# An antibody Fv against ribosome-binding factor A

The target was bacterial ribosome-binding factor A.

Target sequence: MLDYKRTDRIGALMQREISDILQRQIKDPRVGFCTVTHVEVSNDLRHAKVRVSIMGDENQRQNSMAGLKNAAGFIRREIGQRLSLRYTPEIRFIRDKSVDYILTVDKLLKEIETEYGKGARVKKLY

Starting Fv, numbered sequentially along each chain: VH: EVQLQQFGAELVKPGASVKISCKASGYTFTSYIMDWVKQSHGKSLEWIGDIPIVVDSTVYNQKFKGKATLTVDKSSSTAYMELRSLTSEDTAIYYCARVQNMRMDHWGQGTSVTVSS VL: DIVMTQSPSSLSVSAGEKVTMSCKSSQSLLSPDKKNNFLAWYQQKPGQPPKLLISGASTRASGVPDRFTGSGSGTDFTLTISSVQAEDLAVYYCQNSRRSPYTFGAGTKLELK

Predicted complex (target, then binder):
């Protein structure tokens, strides 16, 4: 009970900081538009699984995953400095395919808006 | 393409509060962090803070703690900034913004807040 | 907080001239691996929001003309416009993108004679 609250809090902090680093500090041209959807930290705080959703076709997604893997060391060091962690979890990026479905739904809603005019309202699924 | 829509002007009395909106639209989902920036009377830009859309963990510039409150409404893709206890020093243009992958940025057109008696 | 100092506060030049403006940070903006400088330059034309010109000290944003060049490292940075055009009339801001608060300089205003 108590340990899961600590890992959940660290995961949320890491999600925020990794998102900021990806937004401001990643130059690798292979890394396209990606979103950190969740960070799961192991109970011993040594490992973090970082779920990312990536816009684009399968080649673009594979290139982004390769770029994120290449950047993992930099991101880990930056997280350690930002959060002042005694030990910073090792970072592994994992593709989150569930958001790909949301992108498909958003594309369909755009097509509906285009066909019926911009005044049509459709509920967002966020 | 992401667009950030802000409304242009608010005239408010000293001591009151104002809540500024920034509606995101477009077909992209690639950013969960919205920045807020103050610009006083054609002068320097001040970073107020940022808010992740998915995680309730906002970071503020210490100068704006207690003055600004950042929130989001996920269902409408709208970010909000509330400014409290307004004084003449709060008279400024307030922008919402997002920088994407170090090569692109999106800014709202700004909301002009004027505090006058 | 990282303090960003820009100079000069304004420049007045003729079209076609080369201009150089300075941005200095109170702390190093180098990445931990010393391969990147986390400094951004923004252009703000009258009546418009800011627009990203350069990130990482030297990387031009999408659609930015080649006449804009960013350089420098650590604490000393420069924005150069090789041949000023009429459309470049703006205020130019540097921003620390290394650590929050992501502070801005006071700006350099570019005017045409």
């Amino acid at each position: 009970m108590l340990d899961y609250k600590r890992t959940d809090r660290i995961g949320a902090l890491m999600q925020r900081e990794i998102s900021d680093i990806l937004q401001r500090q990643i130059k690798d041209p292979r890394v396209g538009f990606c979103t950190v959807t969740h960070v799961e930290v192991s109970n011993d705080l040594r490992h973090a699984k970082v779920r990312v959703s990536i816009m684009g076709d399968e080649n673009q997604r594979q290139n982004s995953m390769a770029g994120l893997k290449n950047a993992a060391g930099f991101i880990r060091r930056e997280i350690g400095q930002r959060l002042s962690l005694r030990y910073t979890p090792e970072i592994r990026f994992i593709r989150d395919k569930s958001v790909d479905y949301i992108l498909t739904v958003d594309k369909l809603l755009k097509e509906i808006e285009t066909e019926y005019g911009k005044g049509a309202r459709v509920k967002k699924l966020y | 393409e992401v667009q950030l829509q802000q409304f242009g002007a608010e005239l408010v009395k000293p001591g009151a509060s104002v809540k500024i909106s920034c509606k995101a639209s477009g077909y992209t989902f690639t950013s969960y962090i919205m920045d807020w920036v103050k610009q006083s009377h054609g002068k320097s830009l001040e970073w107020i803070g940022d808010i992740p859309i998915v995680v309730d963990s906002t970071v503020y510039n210490q100068k704006f703690k207690g003055k600004a409150t950042l929130t989001v409404d996920k269902s409408s893709s709208t970010a909000y900034m509330e400014l409290r206890s307004l004084t003449s020093e709060d008279t400024a243009i307030y922008y919402c913004a997002r920088v994407q992958n170090m090569r692109m940025d999106h800014w709202g057109q700004g909301t002009s807040v004027t505090v006058s008696s | 907080d990282i303090v960003m100092t820009q100079s000069p506060s304004s420049l007045s030049v003729s079209a076609g001239e080369k201009v150089t403006m300075s941005c200095k940070s109170s702390q190093s903006l180098l990445s931990p691996d010393k391969k990147n400088n986390f400094l951004a330059w923004y252009q703000q034309k009258p009546g418009q929001p800011p627009k990203l010109l350069i990130s990482g000290a030297s990387t031009r944003a999408s659609g930015v003309p080649d006449r804009f060049t960013g350089s420098g490292s650590g604490t000393d940075f420069t924005l150069t416009i090789s041949s000023v055009q009429a459309e470049d009339l703006a205020v130019y801001y540097c921003q620390n993108s290394r650590r929050s608060p992501y502070t801005f300089g006071a700006g350099t205003k570019l005017e045409l004679k």

All structures and changes in binding described here were computed, not measured.

## The light-chain loops and heavy-chain CDR-H1

Step 1 combined heavy-chain V54P with light-chain D33S, F38M and Y102G, and the variant was expected to be a much weaker binder than the starting design, which served as the reference. Heavy-chain V54 and light-chain D33 had only grazed the target. Light-chain F38, however, had packed on target Q25 and F74, and Y102 had hydrogen-bonded to target D20 and leaned on R24. Losing these two rings was a plausible cost, but the variant could not be placed reliably on the target.

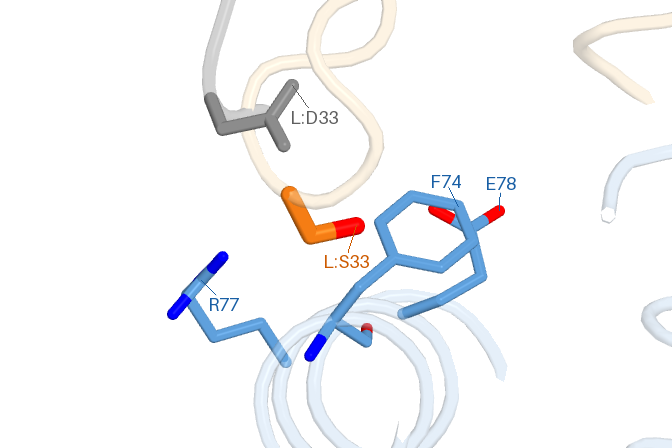
Light-chain D33S, overlaid on the reference pose near target F74, R77 and E78, with the old side chain gray, the new one orange and target residues blue. Throughout, dashed lines are the polar contacts of just the one model drawn; the text follows the consensus of the predictions, so the two can differ.

Step 2 made heavy-chain S31F and Y32F with light-chain R99S, and the predicted effect was negative. The heavy-chain pair had made little contact, whereas light-chain R99 had formed a salt bridge with target E78 and a hydrogen bond to Q81. Serine has neither the charge nor the reach of arginine, though an uncertain pose left the cause open.

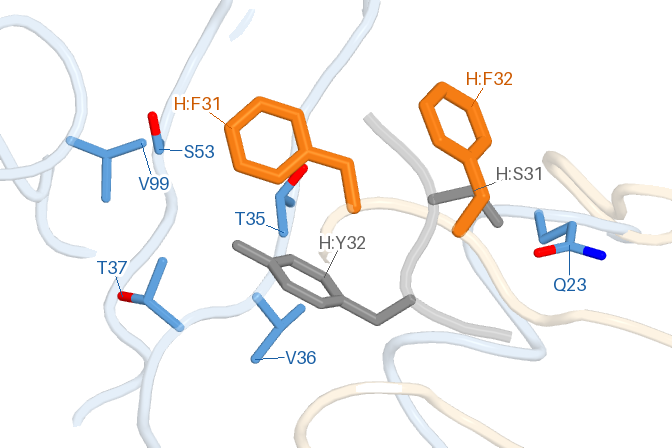
Heavy-chain S31F and Y32F, overlaid on the reference pose near target Q23, T35 and S53.

In step 3, heavy-chain S31K with light-chain R98Y, R99H and Y102V was predicted to bind far worse. No dependable pose emerged. Both CDR-L3 arginines had paired with target E78, so removing them along with the light-chain Y102 hydroxyl may have stripped the loop of key polar contacts.

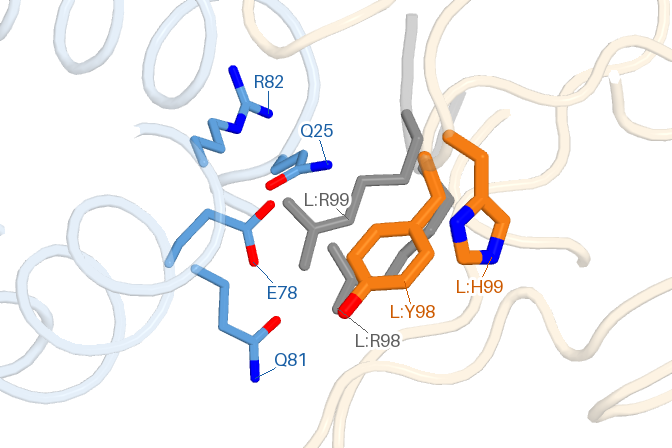
Light-chain R98Y and R99H, overlaid on the reference pose beside target Q25, E78, Q81 and R82.

Step 4 introduced heavy-chain T28A and V55H with light-chain P32S, which together were expected to help. Light-chain proline 32 had rested on target Q81; serine, with a hydroxyl and a free backbone NH, hydrogen-bonded to target E78 through both side chain and backbone. Heavy-chain H55 extended the packing from target Q15 to R16, while A28 stayed peripheral. The pose shifted, and light-chain D33 settled against target F74. No substitution could be credited alone, but all three were carried into the new reference.

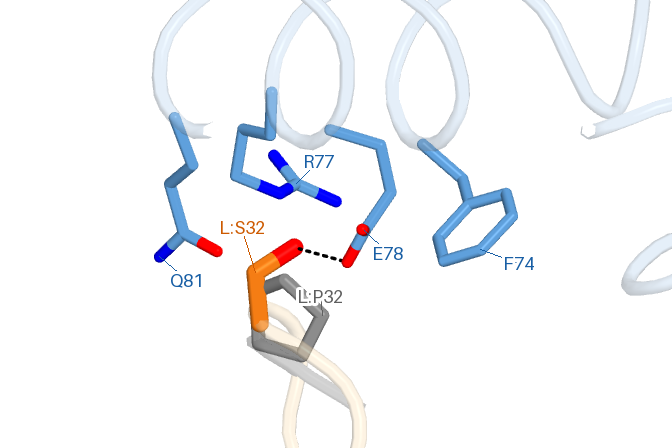
Light-chain P32S beside target F74, R77, E78 and Q81.

Step 5 tested light-chain R99Y alone, and it was expected to hurt badly. In the shifted reference, this arginine had hydrogen-bonded to target Q81; with tyrosine, the complex was no longer modelled with confidence. A rigid ring probably suited this polar site less than a flexible, charged chain, although one hydrogen bond hardly explained so large a change.

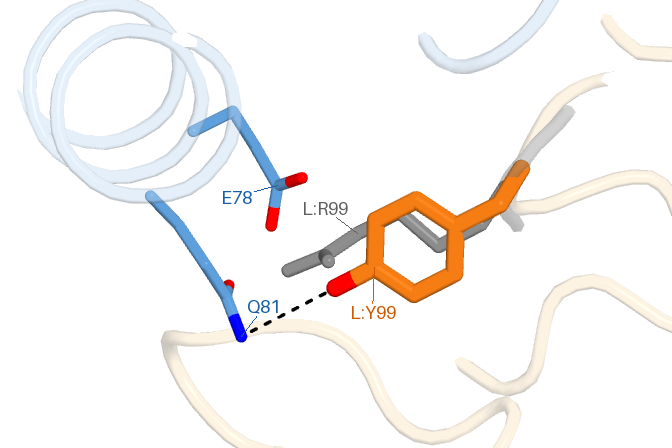
Light-chain R99Y near target E78 and Q81.

Step 6 joined heavy-chain Y27W to light-chain S32Y and Y102H, giving a design predicted to bind worse. Heavy-chain W27 packed on target M55 instead of Y126. Light-chain Y32 lay against target R77, E78 and Q81 but lacked the serine's hydrogen bonds, while H102 bonded to both target D20 and R24. As the pose moved, heavy-chain D50 lost its salt bridge with target R24 and light-chain D33 left target F74. The new contacts apparently did not repay these losses.

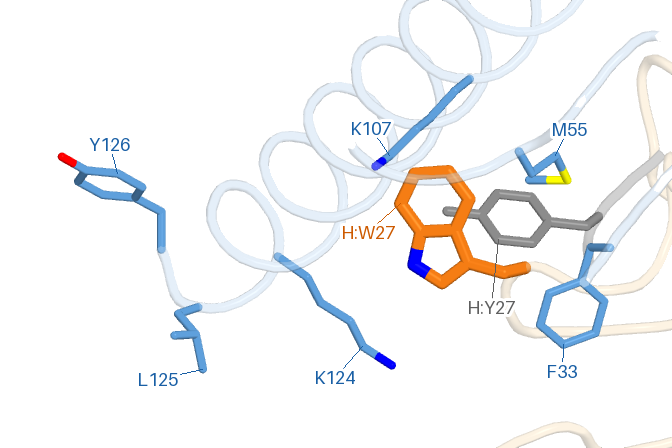
Heavy-chain Y27W among target F33, M55 and Y126.

For step 7, heavy-chain S31N and T58D with light-chain S97G and Y102N, the predicted effect was strongly negative. The heavy-chain positions had contributed little contact. Light-chain S97 had made a backbone hydrogen bond to target Q25, which glycine could keep in principle, though in a floppier loop. Asparagine at 102 offered no ring to lay against target R24. Without a trustworthy pose, these remained conjectures.

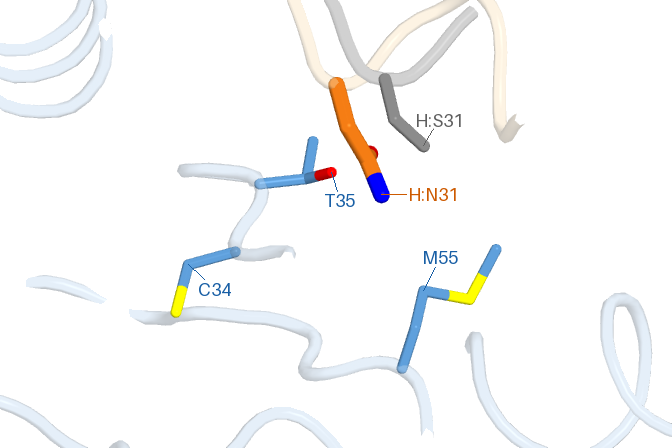
Heavy-chain S31N, overlaid on the reference pose near target C34, T35 and M55.

## The heavy-chain loops around target Q15 to M55

Step 8 combined heavy-chain I33T and H55V with light-chain R98Y, and was expected to yield a far weaker binder. Heavy-chain I33 had packed on target S19 and D20, H55 on target Q15 and R16, and light-chain R98 had made a backbone hydrogen bond to target Q25. Smaller heavy-chain residues may have covered the helix less well, but the variant's placement was too uncertain to tell.

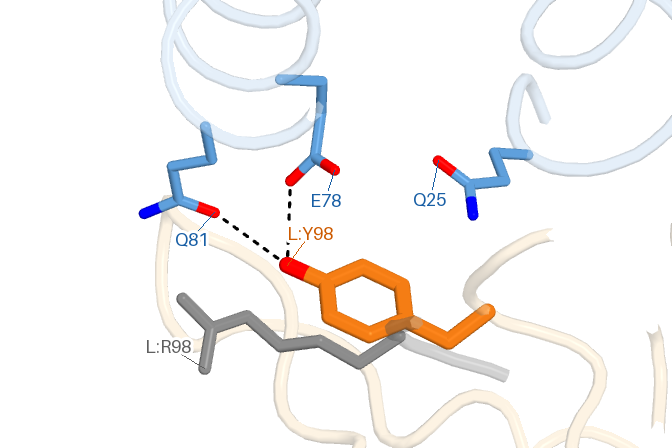
Light-chain R98Y near target Q25, E78 and Q81.

Heavy-chain G26Y, T58V and R103I, in step 9, were predicted to bind much worse, again with no clear pose. G26 had merely brushed target Y126, R103 had brushed target K27, and T58 had no steady partner. The contacts did not explain the result.

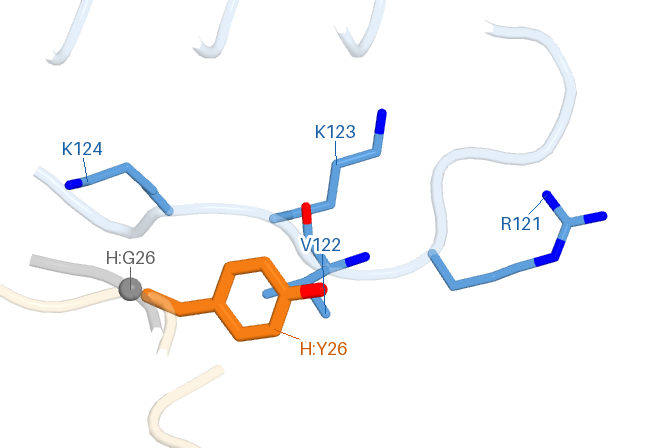
Heavy-chain G26Y, overlaid on the reference pose near target R121 to K124.

Step 10 made heavy-chain S31Y, Y32L, I33F and H55N, and the design was expected to be a stronger binder. Where serine had scarcely reached target C34 and T35, heavy-chain Y31 spread across target F33 to T35 and S53 to M55, hydrogen-bonding to S53 and the M55 backbone. A large ring with a polar tip seemed well matched to these strands.

Heavy-chain L32 gained packing on target F33, and heavy-chain F33 added packing on target Q23. Heavy-chain N55 traded contact with target R16 for hydrogen bonds to S19 and the V36 backbone. In the shifted pose, heavy-chain M102 formed a backbone hydrogen bond with target Q23, while light-chain D33 lost a salt bridge with target R77. The four substitutions shared the credit and entered the reference together.

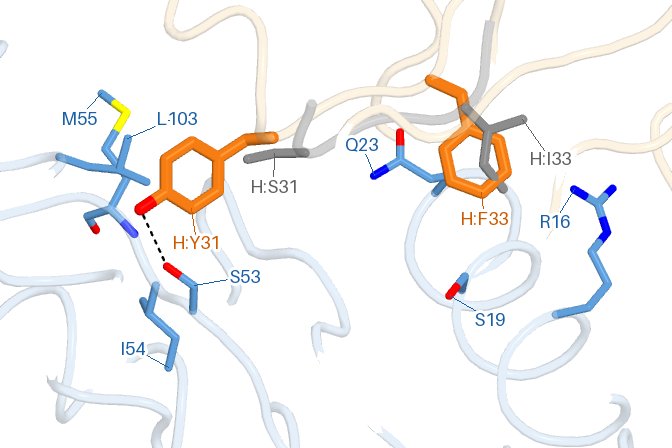
Heavy-chain S31Y and I33F with target R16, S19, Q23 and S53 to M55.

In step 11, the single substitution heavy-chain P52M was expected to help. Proline had made no lasting contact, whereas methionine packed on target Q15, R16 and S19. Its long, flexible side chain probably filled unused space along the helix. This apparently outweighed the loss of hydrogen bonds from heavy-chain N55 to target S19 and from heavy-chain F33 to target Q23. The variant became the reference.

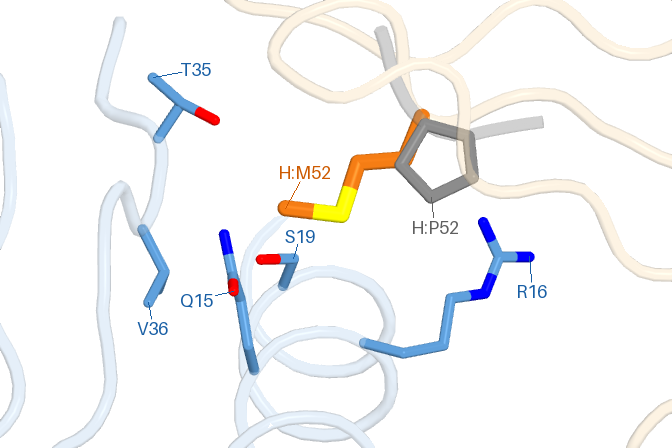
Heavy-chain P52M beside target Q15, R16 and S19.

Step 12, heavy-chain N55H, left predicted binding essentially unchanged. Asparagine had by now only skimmed target Q15; histidine hydrogen-bonded to it and to the backbone of V36 and T37. However, heavy-chain M52 lost its packing on Q15, so the gain and loss may have cancelled. Asparagine was retained.

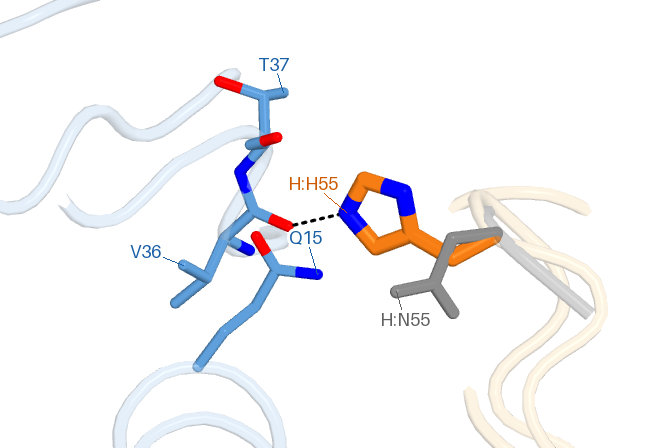
Heavy-chain N55H next to target Q15, V36 and T37.

## Contacts with target R16 to Q25

Step 13 paired heavy-chain S57Q with light-chain F38H and R99Y, and the predicted effect was sharply negative. Heavy-chain Q57 lost the backbone hydrogen bond to target R16. Light-chain H38, smaller and more polar than phenylalanine, kept target Q25 but lost F74, and light-chain S97 no longer bonded to Q25. Light-chain Y99 removed a positive charge near target R82 and hydrogen-bonded to Q81, which evidently did not compensate.

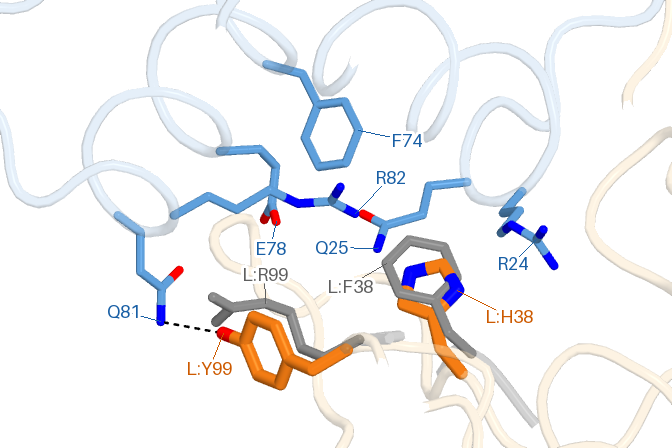
Light-chain R99Y and F38H among target Q25, F74, Q81 and R82.

With heavy-chain D35E and Q100Y plus light-chain Y102F, step 14 was predicted to bind worse. Heavy-chain E35 preserved the salt bridge with target R24, and Y100 still packed on target F33. Light-chain F102 stayed against target R24 but, lacking a hydroxyl, lost the hydrogen bond to D20. That was the clearest loss, though it was not tested alone.

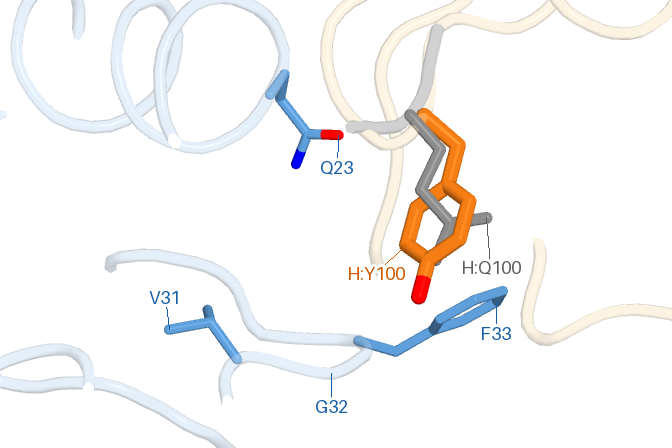
Heavy-chain Q100Y near target Q23, V31 and F33.

## What the target wants from a binder

The best design came from step 11 and was expected to be a much stronger binder than the start, with a confidently modelled interface. It carried heavy-chain T28A, S31Y, Y32L, I33F, P52M and V55N, and light-chain P32S.

Its sequence: VH: EVQLQQFGAELVKPGASVKISCKASGYAFTYLFMDWVKQSHGKSLEWIGDIMIVNDSTVYNQKFKGKATLTVDKSSSTAYMELRSLTSEDTAIYYCARVQNMRMDHWGQGTSVTVSS VL: DIVMTQSPSSLSVSAGEKVTMSCKSSQSLLSSDKKNNFLAWYQQKPGQPPKLLISGASTRASGVPDRFTGSGSGTDFTLTISSVQAEDLAVYYCQNSRRSPYTFGAGTKLELK

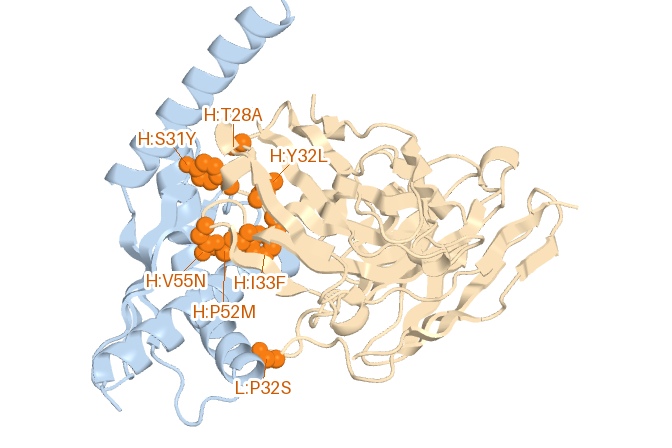
The whole final complex, with the target pale blue, the binder pale orange and side chains that differ from the start as orange spheres.

The predictions favored broad packing from the heavy chain: tyrosine at 31 on the target's strands, leucine at 32 against target F33, and phenylalanine at 33 and methionine at 52 along the helix from target Q15 to Q23. Only methionine's benefit was isolated. Heavy-chain 55 accepted asparagine or histidine. Acidic heavy-chain D35 and D50 matched target R24, with D50 also pairing with R16, while heavy-chain M102 covered target R24 to K27.

On the light chain, the favored designs had a small hydrogen-bonding residue at 32 facing target E78, phenylalanine at 38 against target Q25 and F74, and an unchanged CDR-L3. The predictions argued most directly against tyrosine at light-chain 99. Every variant that replaced light-chain S97, R98 or Y102 also fared worse, although always in company with other substitutions.